# Designing a minibinder against a bacterial amino acid-binding protein

The target was an amino acid-binding protein from the Terrabacteria group, possibly a single domain of it. Its site combined a helix, the exposed edge of a β-sheet and the adjoining sheet face.

Target sequence: MIKQFNLKVFEEVLGICRLDSNAQVPEWAEGKFLSITRTSDELSIVCSQKHIPQHVKCEGSWRYFRIEGILDFSLIGVLSYLSGLLASQGISIFVISTYDTDYLLIKEQELDKAVAALRAEGHQITIAGG

Starting minibinder, 77 residues: GRIIRELEDFSAEVESLSEFSENPNGRLSIAGRLKFKRNGEELPLRIQVEASNATEAEIEELLREIAEEVLEVLARQ

The predicted pose of the binder on its target:
């Protein structure tokens, strides 16, 4: 691989929630990181875990990377490469891609392993600081 | 979900095609999500693609292309 990516790791912890497909989007579904998806089976929300009420079904403890500087025409290649690399290490991954921005969600307990795998491939990892 | 690609003992399925909003005030047109399996067992990998100016057909084609490439990478492992 000759491409080297810059990834920014955020300290914010996300949850991936599941509500009834006909539920109203709740007021707590807000914040800088927000993804809302409605299907016939569910209303899915990804947002800061601290906003999510305790009674809501939620996969918590997700940290995330933002991939910096990706060109549109390489989207599929980048997603397949990074997904394959991390999945081959047995790391749980949820990817969110918006054409302009790619996010890799990784469980907190696997974050160090993910960073190590990415650095071993020559990628730059920086921490988004306050 | 509907299987959209298979390679060896791996498969990729469309888990959902939906509306979504990236911001509290807005709505984007389509989001699509893939899940992956090996020998029928779910892998810990999900990929969601969100697009503001795409039709369902365009998102599904993108998901199929992503699935194809990801399965090729997984099968090489």
């Amino acid at each position: 691989m000759i491409k080297q990516f810059n990834l920014k790791v955020f300290e914010e912890v996300l949850g991936i929630c599941r509500l009834d497909s006909n539920a109203q989007v709740p007021e707590w579904a807000e914040g800088k990181f927000l993804s809302i998806t409605r299907t016939s089976d569910e209303l899915s929300i990804v947002c800061s875990q601290k906003h999510i009420p305790q009674h809501v079904k939620c996969e918590g403890s997700w940290r995330y990377f933002r991939i910096e500087g990706i060109l549109d025409f390489s989207l599929i290649g980048v997603l397949s490469y990074l997904s394959g690399l991390l999945a081959s290490q047995g790391i749980s991954i949820f990817v969110i891609s918006t054409y302009d921005t790619d996010y890799l969600l990784i469980k907190e307990q696997e974050l160090d392993k993910a960073v190590a795998a990415l650095r071993a491939e020559g990628h730059q990892i920086t921490i988004a600081g306050g | 979900g509907r299987i959209i690609r298979e390679l060896e003992d791996f498969s990729a399925e469309v888990e959902s095609l939906s509306e979504f909003s990236e911001n509290p005030n807005g709505r984007l047109s389509i989001a699509g999500r893939l899940k992956f399996k090996r020998n029928g067992e779910e892998l810990p990998l999900r990929i969601q693609v969100e697009a503001s100016n795409a039709t369902e057909a365009e998102i599904e084609e993108l998901l199929r292309e992503i699935a194809e490439e990801v399965l090729e990478v997984l099968a090489r492992q």

All structures and outcomes were computed rather than measured, with each effect judged from a predicted interface.

In the starting design, binder residues 44 to 50 paired with the target's edge strand through backbone hydrogen bonds to Ile93, Val95 and Ser97. The binder helix lay along the target helix, and a binder loop passed target Arg38. Each trial introduced mutations into the baseline, the best design up to that point.

## The loop and the margins of the site

Trial 1 changed binder serine 18 to leucine and valine 49 to arginine, and predicted affinity decreased sharply. Ser18, in the loop, had grazed target Thr37, Arg38 and Thr39, while Val49, in the pairing strand, had grazed target Ser97. The variant could not be placed reliably on the target. Either larger side chain might have crowded the interface, but their effects were not separated.

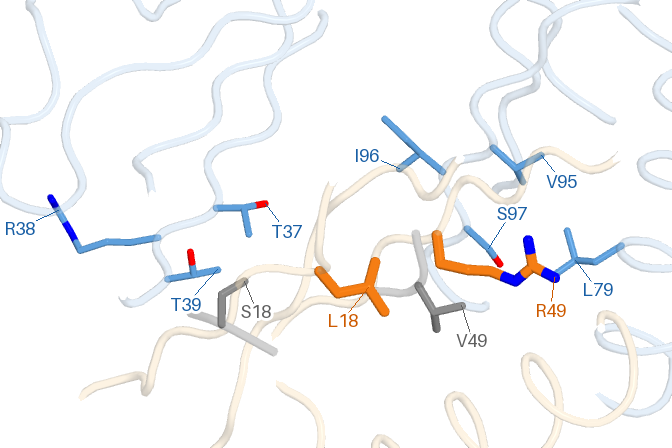
Serine 18 to leucine and valine 49 to arginine, overlaid on the earlier pose, with old side chains gray, new ones orange and target residues, including Arg38 and Ser97, blue. Dashes in these pictures mark polar contacts in a single prediction; the text follows the consensus of the predictions, so the two can differ.

In trial 2, binder asparagine 25 to lysine left predicted affinity essentially unchanged. Neither loop residue engaged the target consistently, and the loss of a contact between binder Leu45 and target Ser83 had no evident cost. The mutation was not kept.

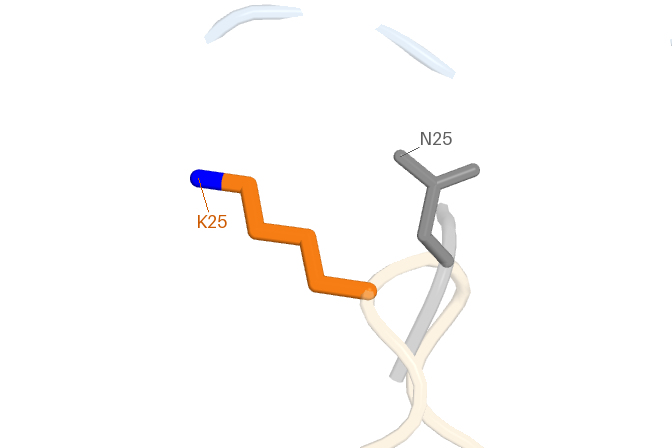
Asparagine 25 to lysine, with no target residue close enough to draw.

Binder leucine 74 to isoleucine, in trial 3, was computed to be neutral. Near the end of the binder helix, a glancing contact with target Ala87 gave way to one with Gly84. Such a marginal position probably distinguished little between two similar hydrophobic side chains, and the baseline stood.

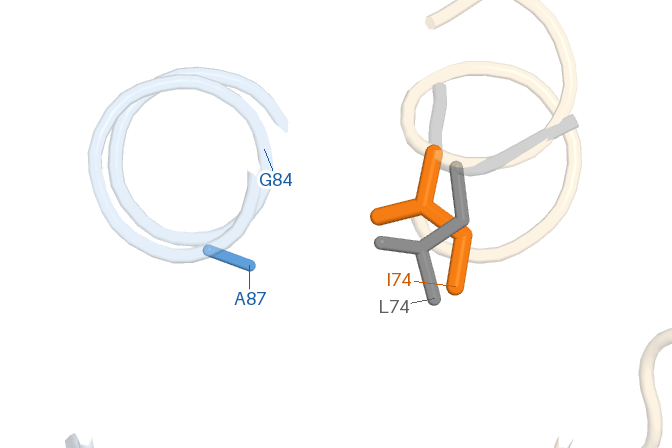
Leucine 74 to isoleucine beside target Gly84 and Ala87.

Trial 4 mutated binder serine 18 to aspartate and gave a large predicted loss. Serine had made only light contact with target residues 37 to 39, yet with aspartate no dependable binding arrangement emerged. Although target Arg38 was nearby, the position may have lacked the room or solvent exposure that a carboxylate needs.

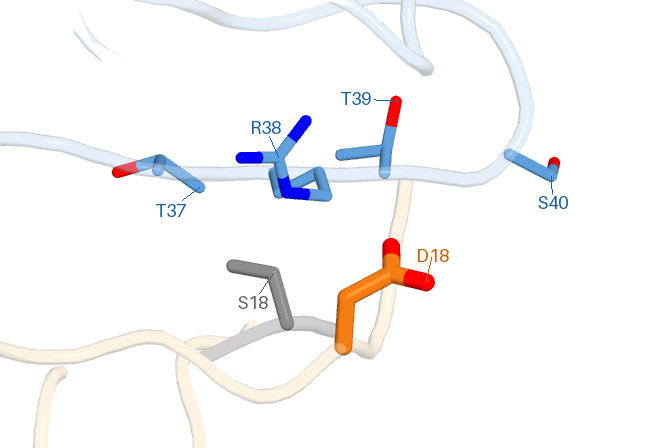
Serine 18 to aspartate near target Thr37, Arg38, Thr39 and Ser40.

Trial 5 combined binder serine 18 to arginine with glutamate 50 to alanine, and predicted affinity decreased. The binder shifted, with its Arg18 only brushing target Thr39. In the pairing strand, Ala50 made backbone hydrogen bonds to target Val95 and Ser97, but its methyl group could not replace glutamate's hydrogen bond to target Ser35. Either mutation could have caused the loss.

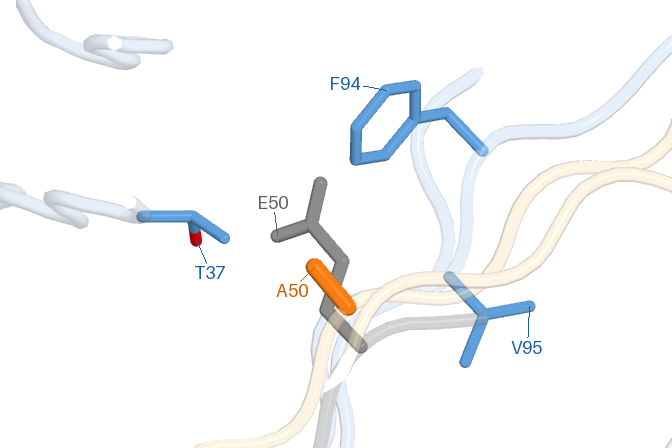
Glutamate 50 to alanine near target Thr37, Phe94 and Val95, with the old binder overlaid on the new pose.

## The helix and the paired sheets

In trial 6, binder leucine 62 to arginine produced a predicted gain. Leucine had rested against target Ile76 and Tyr99, whereas arginine found no lasting partner. Farther along the binder helix, Glu69 gained a hydrogen bond to target Ser80. The helix may have settled more favorably, although the contacts at position 62 did not explain the result. Arg62 entered the baseline.

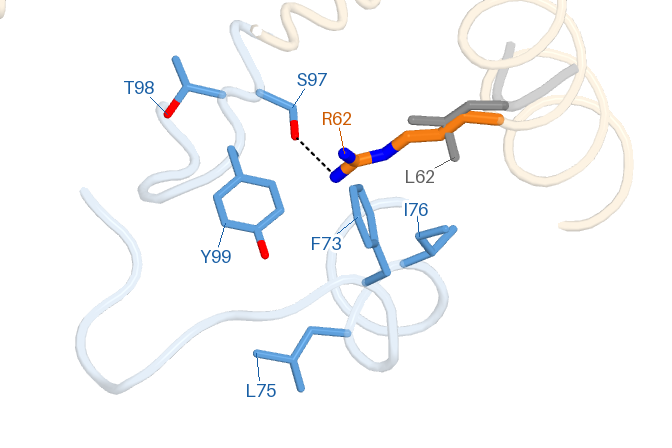
Leucine 62 to arginine near target Phe73, Ile76 and Tyr99.

Binder arginine 27 to tyrosine and isoleucine 47 to phenylalanine, paired in trial 7, were computed to be unfavorable. Strand position 27 had no consistent target contact in either form. Phe47 kept isoleucine's contact with target Val95 and also reached Leu79, while binder Arg46 gained a salt bridge to target Glu59. However, binder Glu69 lost its bond to target Ser80. The ring may have nudged the helices apart, though Tyr27 could also have contributed.

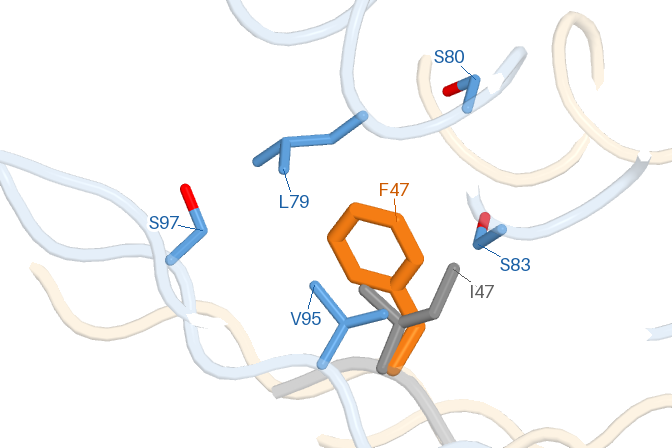
Isoleucine 47 to phenylalanine among target Leu79, Ser80, Ser83 and Val95.

Trial 8 changed binder arginine 33 to asparagine, which decreased predicted affinity. From its strand, arginine had formed a salt bridge with target Glu42, donated a hydrogen bond to target Ser44 and lain against target Phe94. Asparagine, shorter and uncharged, kept none of these interactions. A hydrogen bond gained between binder Gln77 and target Ser88 apparently did not compensate.

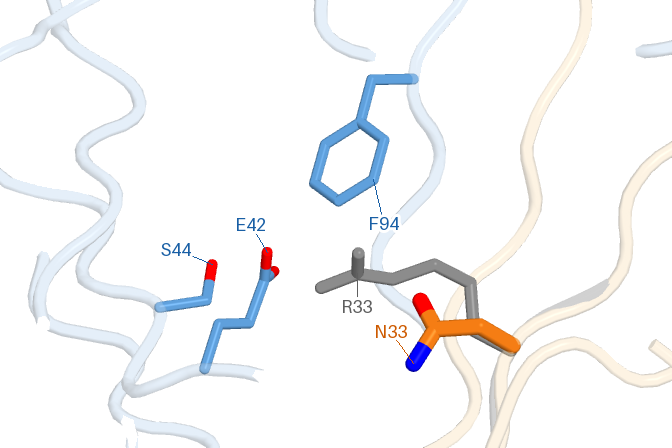
Arginine 33 to asparagine facing target Glu42, Ser44 and Phe94.

In trial 9, binder proline 24 to aspartate with glutamine 48 to phenylalanine brought a large predicted loss. Pro24, in a loop, had only skimmed target Leu34. Gln48 had been central, hydrogen bonding to target Ser35 and Thr37, touching Phe94 and pairing with the backbone of Val95 and Ser97. The variant had no reliable placement. A bulky ring unable to satisfy the hydroxyl groups was a plausible cause, but removing proline might also have loosened the loop.

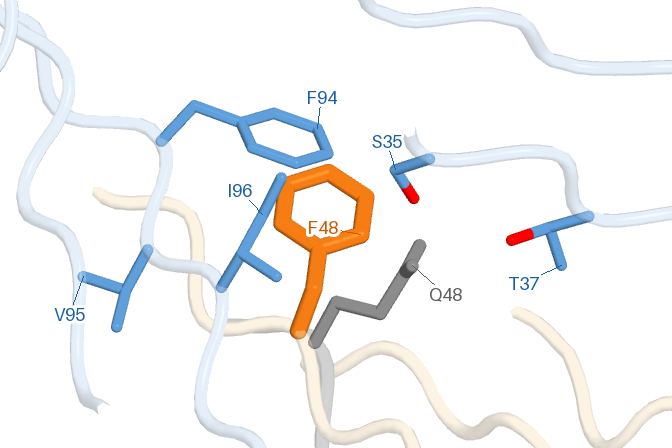
Glutamine 48 to phenylalanine, overlaid on the earlier pose, near target Ser35, Thr37 and Phe94.

With binder leucine 45 to phenylalanine, in trial 10, predicted affinity decreased steeply. Leucine had fitted between the target's helix and edge strand, against Ser83, Ala87 and Ile93, and without it the binder's position became uncertain. Since both side chains are hydrophobic, the difficulty probably lay in the size and rigid shape of the ring.

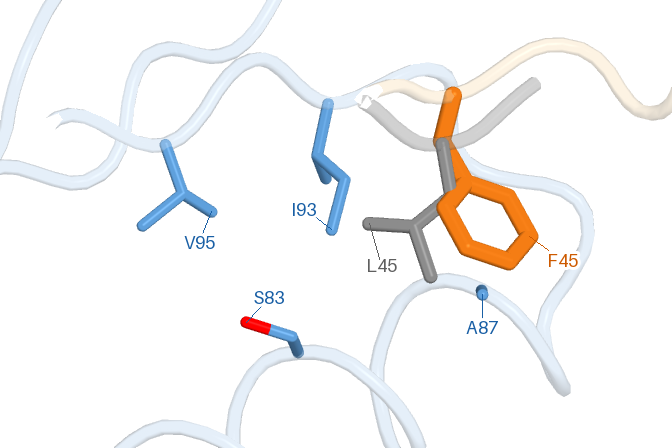
Leucine 45 to phenylalanine among target Ser83, Ala87, Ile93 and Val95.

Trial 11, binder glutamate 50 to threonine, was computed to be strongly unfavorable. Threonine preserved the strand pairing with target Ser97 and added a hydrogen bond to that residue's backbone, but lost glutamate's bond to target Ser35 and its contact with Ile96. This suggested that the reach of the side chain mattered even when the backbones stayed paired.

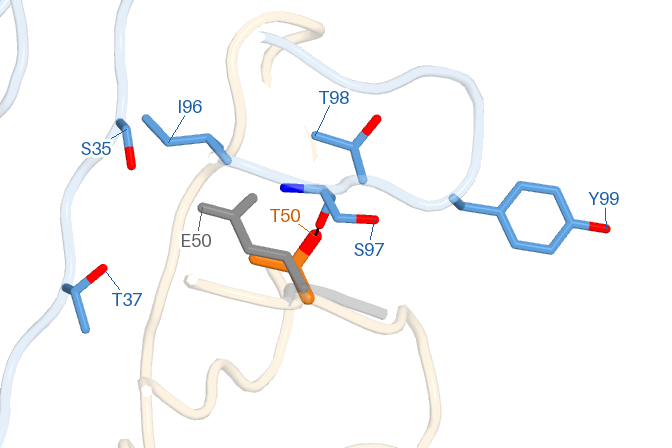
Glutamate 50 to threonine near target Ser35, Ile96 and Ser97.

Trial 12 changed binder lysine 35 to threonine, and predicted affinity increased. Neither residue held a contact with the target, but binder Arg46 regained its salt bridge to target Glu59. That bridge had also appeared in trial 7, so it did not guarantee a gain. Threonine's branched side chain suits β-strands and may have steadied the binder sheet. Thr35 joined Arg62 in the baseline.

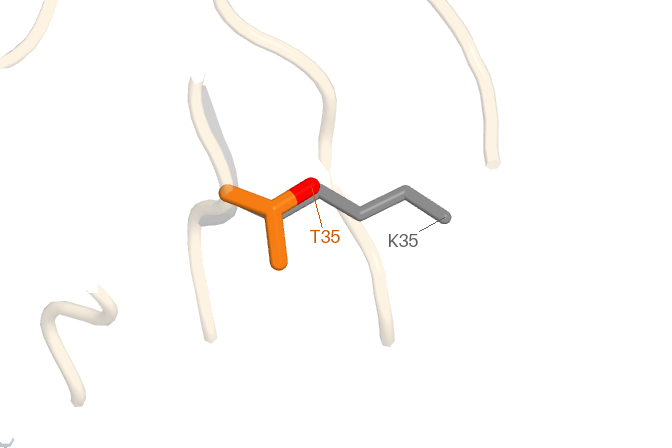
Lysine 35 to threonine, with no target residue within drawing range.

## The loop backbone and the flanking contacts

In trial 13, binder serine 18 to lysine and isoleucine 66 to tyrosine gave a large predicted loss. Lys18, like serine, touched the target only lightly. On the binder helix, Ile66 had grazed target Leu79 and Ser80, whereas tyrosine pressed against Ile76, Leu79 and Ser97 and hydrogen bonded to the last. Elsewhere, binder Glu19 lost its backbone bond to target Arg38, and binder Arg33 its bond to target Ser44. Contacts gained along the helix apparently did not offset these losses, for which either mutation could have been responsible.

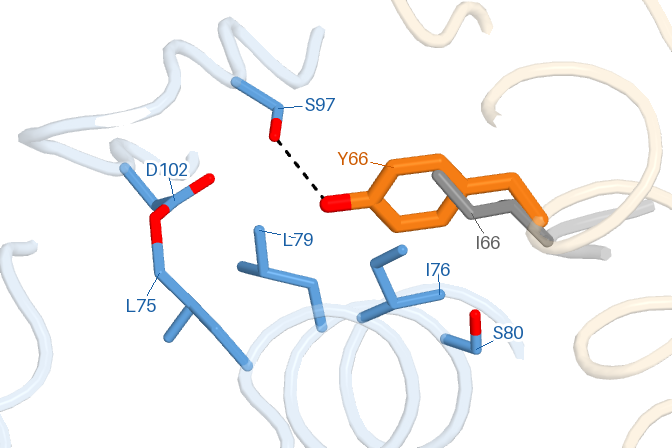
Isoleucine 66 to tyrosine among target Ile76, Leu79, Ser80 and Ser97.

Trial 14 applied binder asparagine 25 to lysine to the updated baseline, and predicted affinity decreased. In this background, Asn25 had a hydrogen bond to target Asp100, which lysine did not maintain. The same mutation had been neutral in trial 2, probably because there had been no such bond to lose.

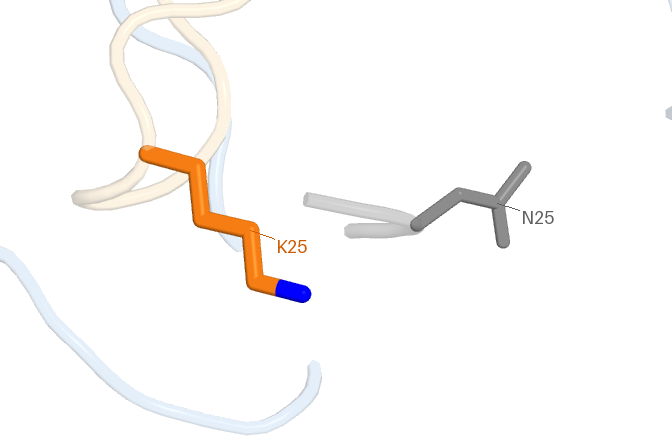
Asparagine 25 to lysine, with the old binder overlaid on the new pose and no target residue near enough to show.

Binder glutamate 50 to methionine and glutamine 77 to histidine, in trial 15, were computed to be unfavorable. At the binder's terminus, histidine kept the contact with target Ser88. Met50 stayed paired with target Ser97 and touched Thr98, but the hydrogen bonds from binder positions 48 and 50 to target Ser35 disappeared. Although His77 could not be excluded as a cause, all three replacements of Glu50 had lost its bond to that serine.

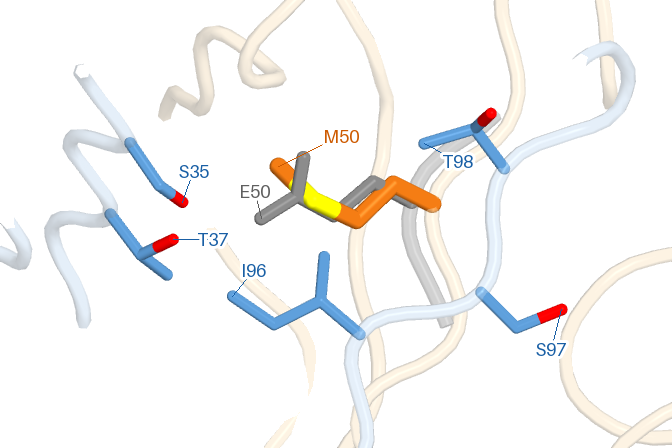
Glutamate 50 to methionine near target Ser35, Ile96, Ser97 and Thr98.

In trial 16, binder phenylalanine 20 to asparagine decreased predicted affinity greatly. Phe20 had lain against target Arg38 and shared a backbone hydrogen bond with it. Asparagine bonded instead to the backbone of target Ile36, and binder Glu19 also lost its hold on target Arg38. The new polar group may have drawn the loop out of alignment.

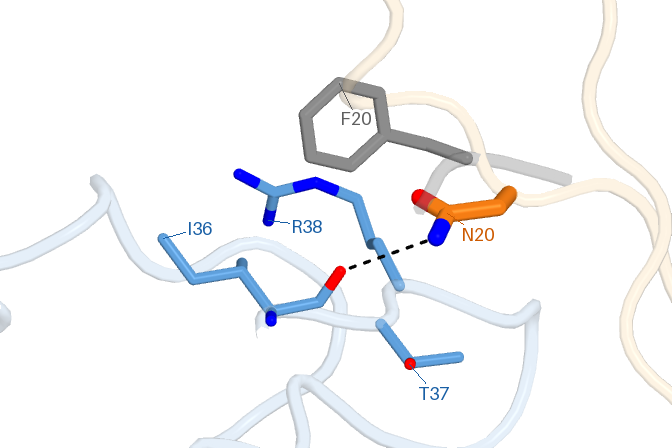
Phenylalanine 20 to asparagine beside target Ile36, Thr37 and Arg38.

Trial 17 combined binder glutamate 19 to proline with serine 21 to threonine, for a predicted loss. Proline, which has no amide hydrogen, gave up the backbone bond to target Arg38, although binder Ser18 gained a bond there. Thr21 exchanged serine's bond to the backbone of target Ile36 for a packing contact and a hydrogen bond to target Thr37. Binder Arg33 also lost its bond to target Ser44. The pattern again suggested a role for the Glu19 backbone, without isolating it.

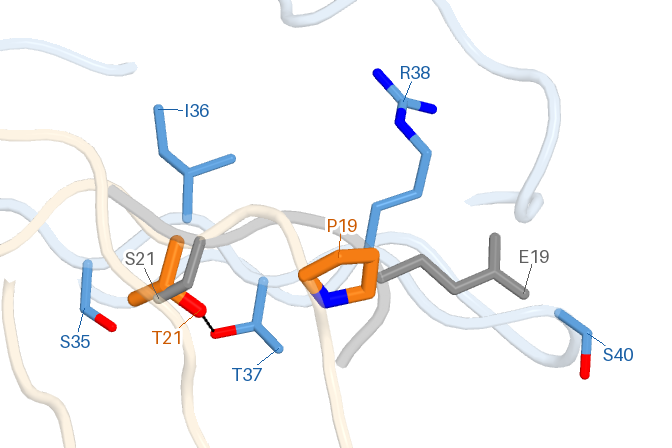
Glutamate 19 to proline and serine 21 to threonine along target Ile36, Thr37 and Arg38.

In trial 18, binder phenylalanine 20 to proline and glutamate 61 to alanine increased predicted affinity. Helix position 61 had no regular target partner before or after. Pro20 gave up the contacts with target Arg38, and binder Ser21 and Glu22 lost their bonds to target Ile36, but the Glu19 backbone bond survived. Binder Ala31, Pro44 and Ile47 gained contacts with target Thr37, Ile91 and Leu79, respectively. Unlike asparagine, proline may have held the loop in a shape that let the sheet settle closer, while alanine may have stabilized the helix. Their contributions were not separated, and both were kept.

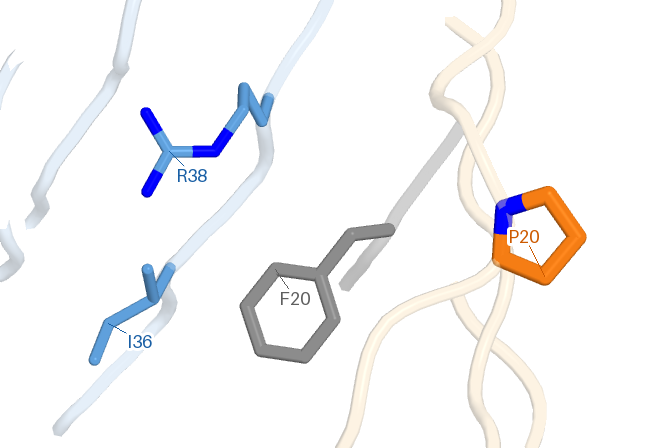
Phenylalanine 20 to proline beside target Ile36 and Arg38.

## The interface as a whole

The best design came from trial 18 and carried phenylalanine 20 to proline, lysine 35 to threonine, glutamate 61 to alanine and leucine 62 to arginine. It showed a large predicted gain over the start, and its interface was modelled with confidence. None of the four new residues contacted the target consistently, so their effects were probably indirect.

Final sequence: GRIIRELEDFSAEVESLSEPSENPNGRLSIAGRLTFKRNGEELPLRIQVEASNATEAEIEARLREIAEEVLEVLARQ

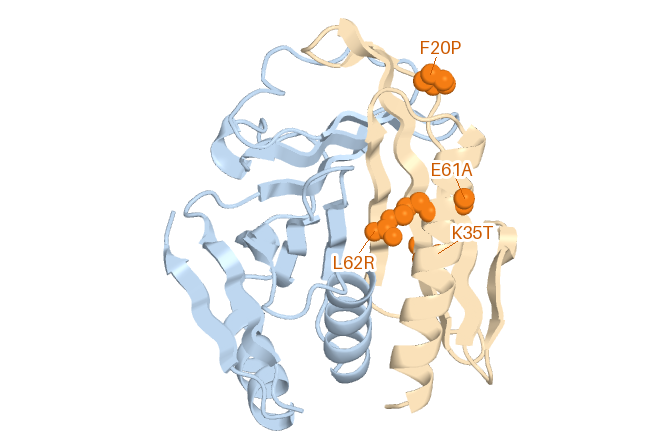
The final complex, with the target pale blue, the binder pale orange and side chains that differ from the start as orange spheres.

The predictions favored a binder whose strand paired with target residues 93 to 97 and presented two chemically different faces. Toward the target helix, they favored medium aliphatic side chains, binder Leu45 and Ile47. Across the sheet face, they favored long polar ones: binder Gln48 and Glu50 for target Ser35, binder Arg33 for target Glu42 and Ser44, and binder Arg46 for target Glu59. On the flanks, the binder's Glu19 backbone held target Arg38, while binder Glu69, Val70 and Val73 covered the target helix around Ser80 and Gly84. The roles of these three helix residues and Arg46 were inferred from contacts alone.

The predictions disfavored an aromatic ring at binder position 45, shorter side chains at 33 and 50, aspartate at 18, asparagine at 20 and, once Asn25 had a partner, lysine at 25. With less certainty, because the mutations came in pairs, they also argued against large residues at 18, proline at 19 and aromatic rings at 47, 48 and 66. Overall, they favored preserving the central contacts and adjusting the loop, strand and helix positions around them.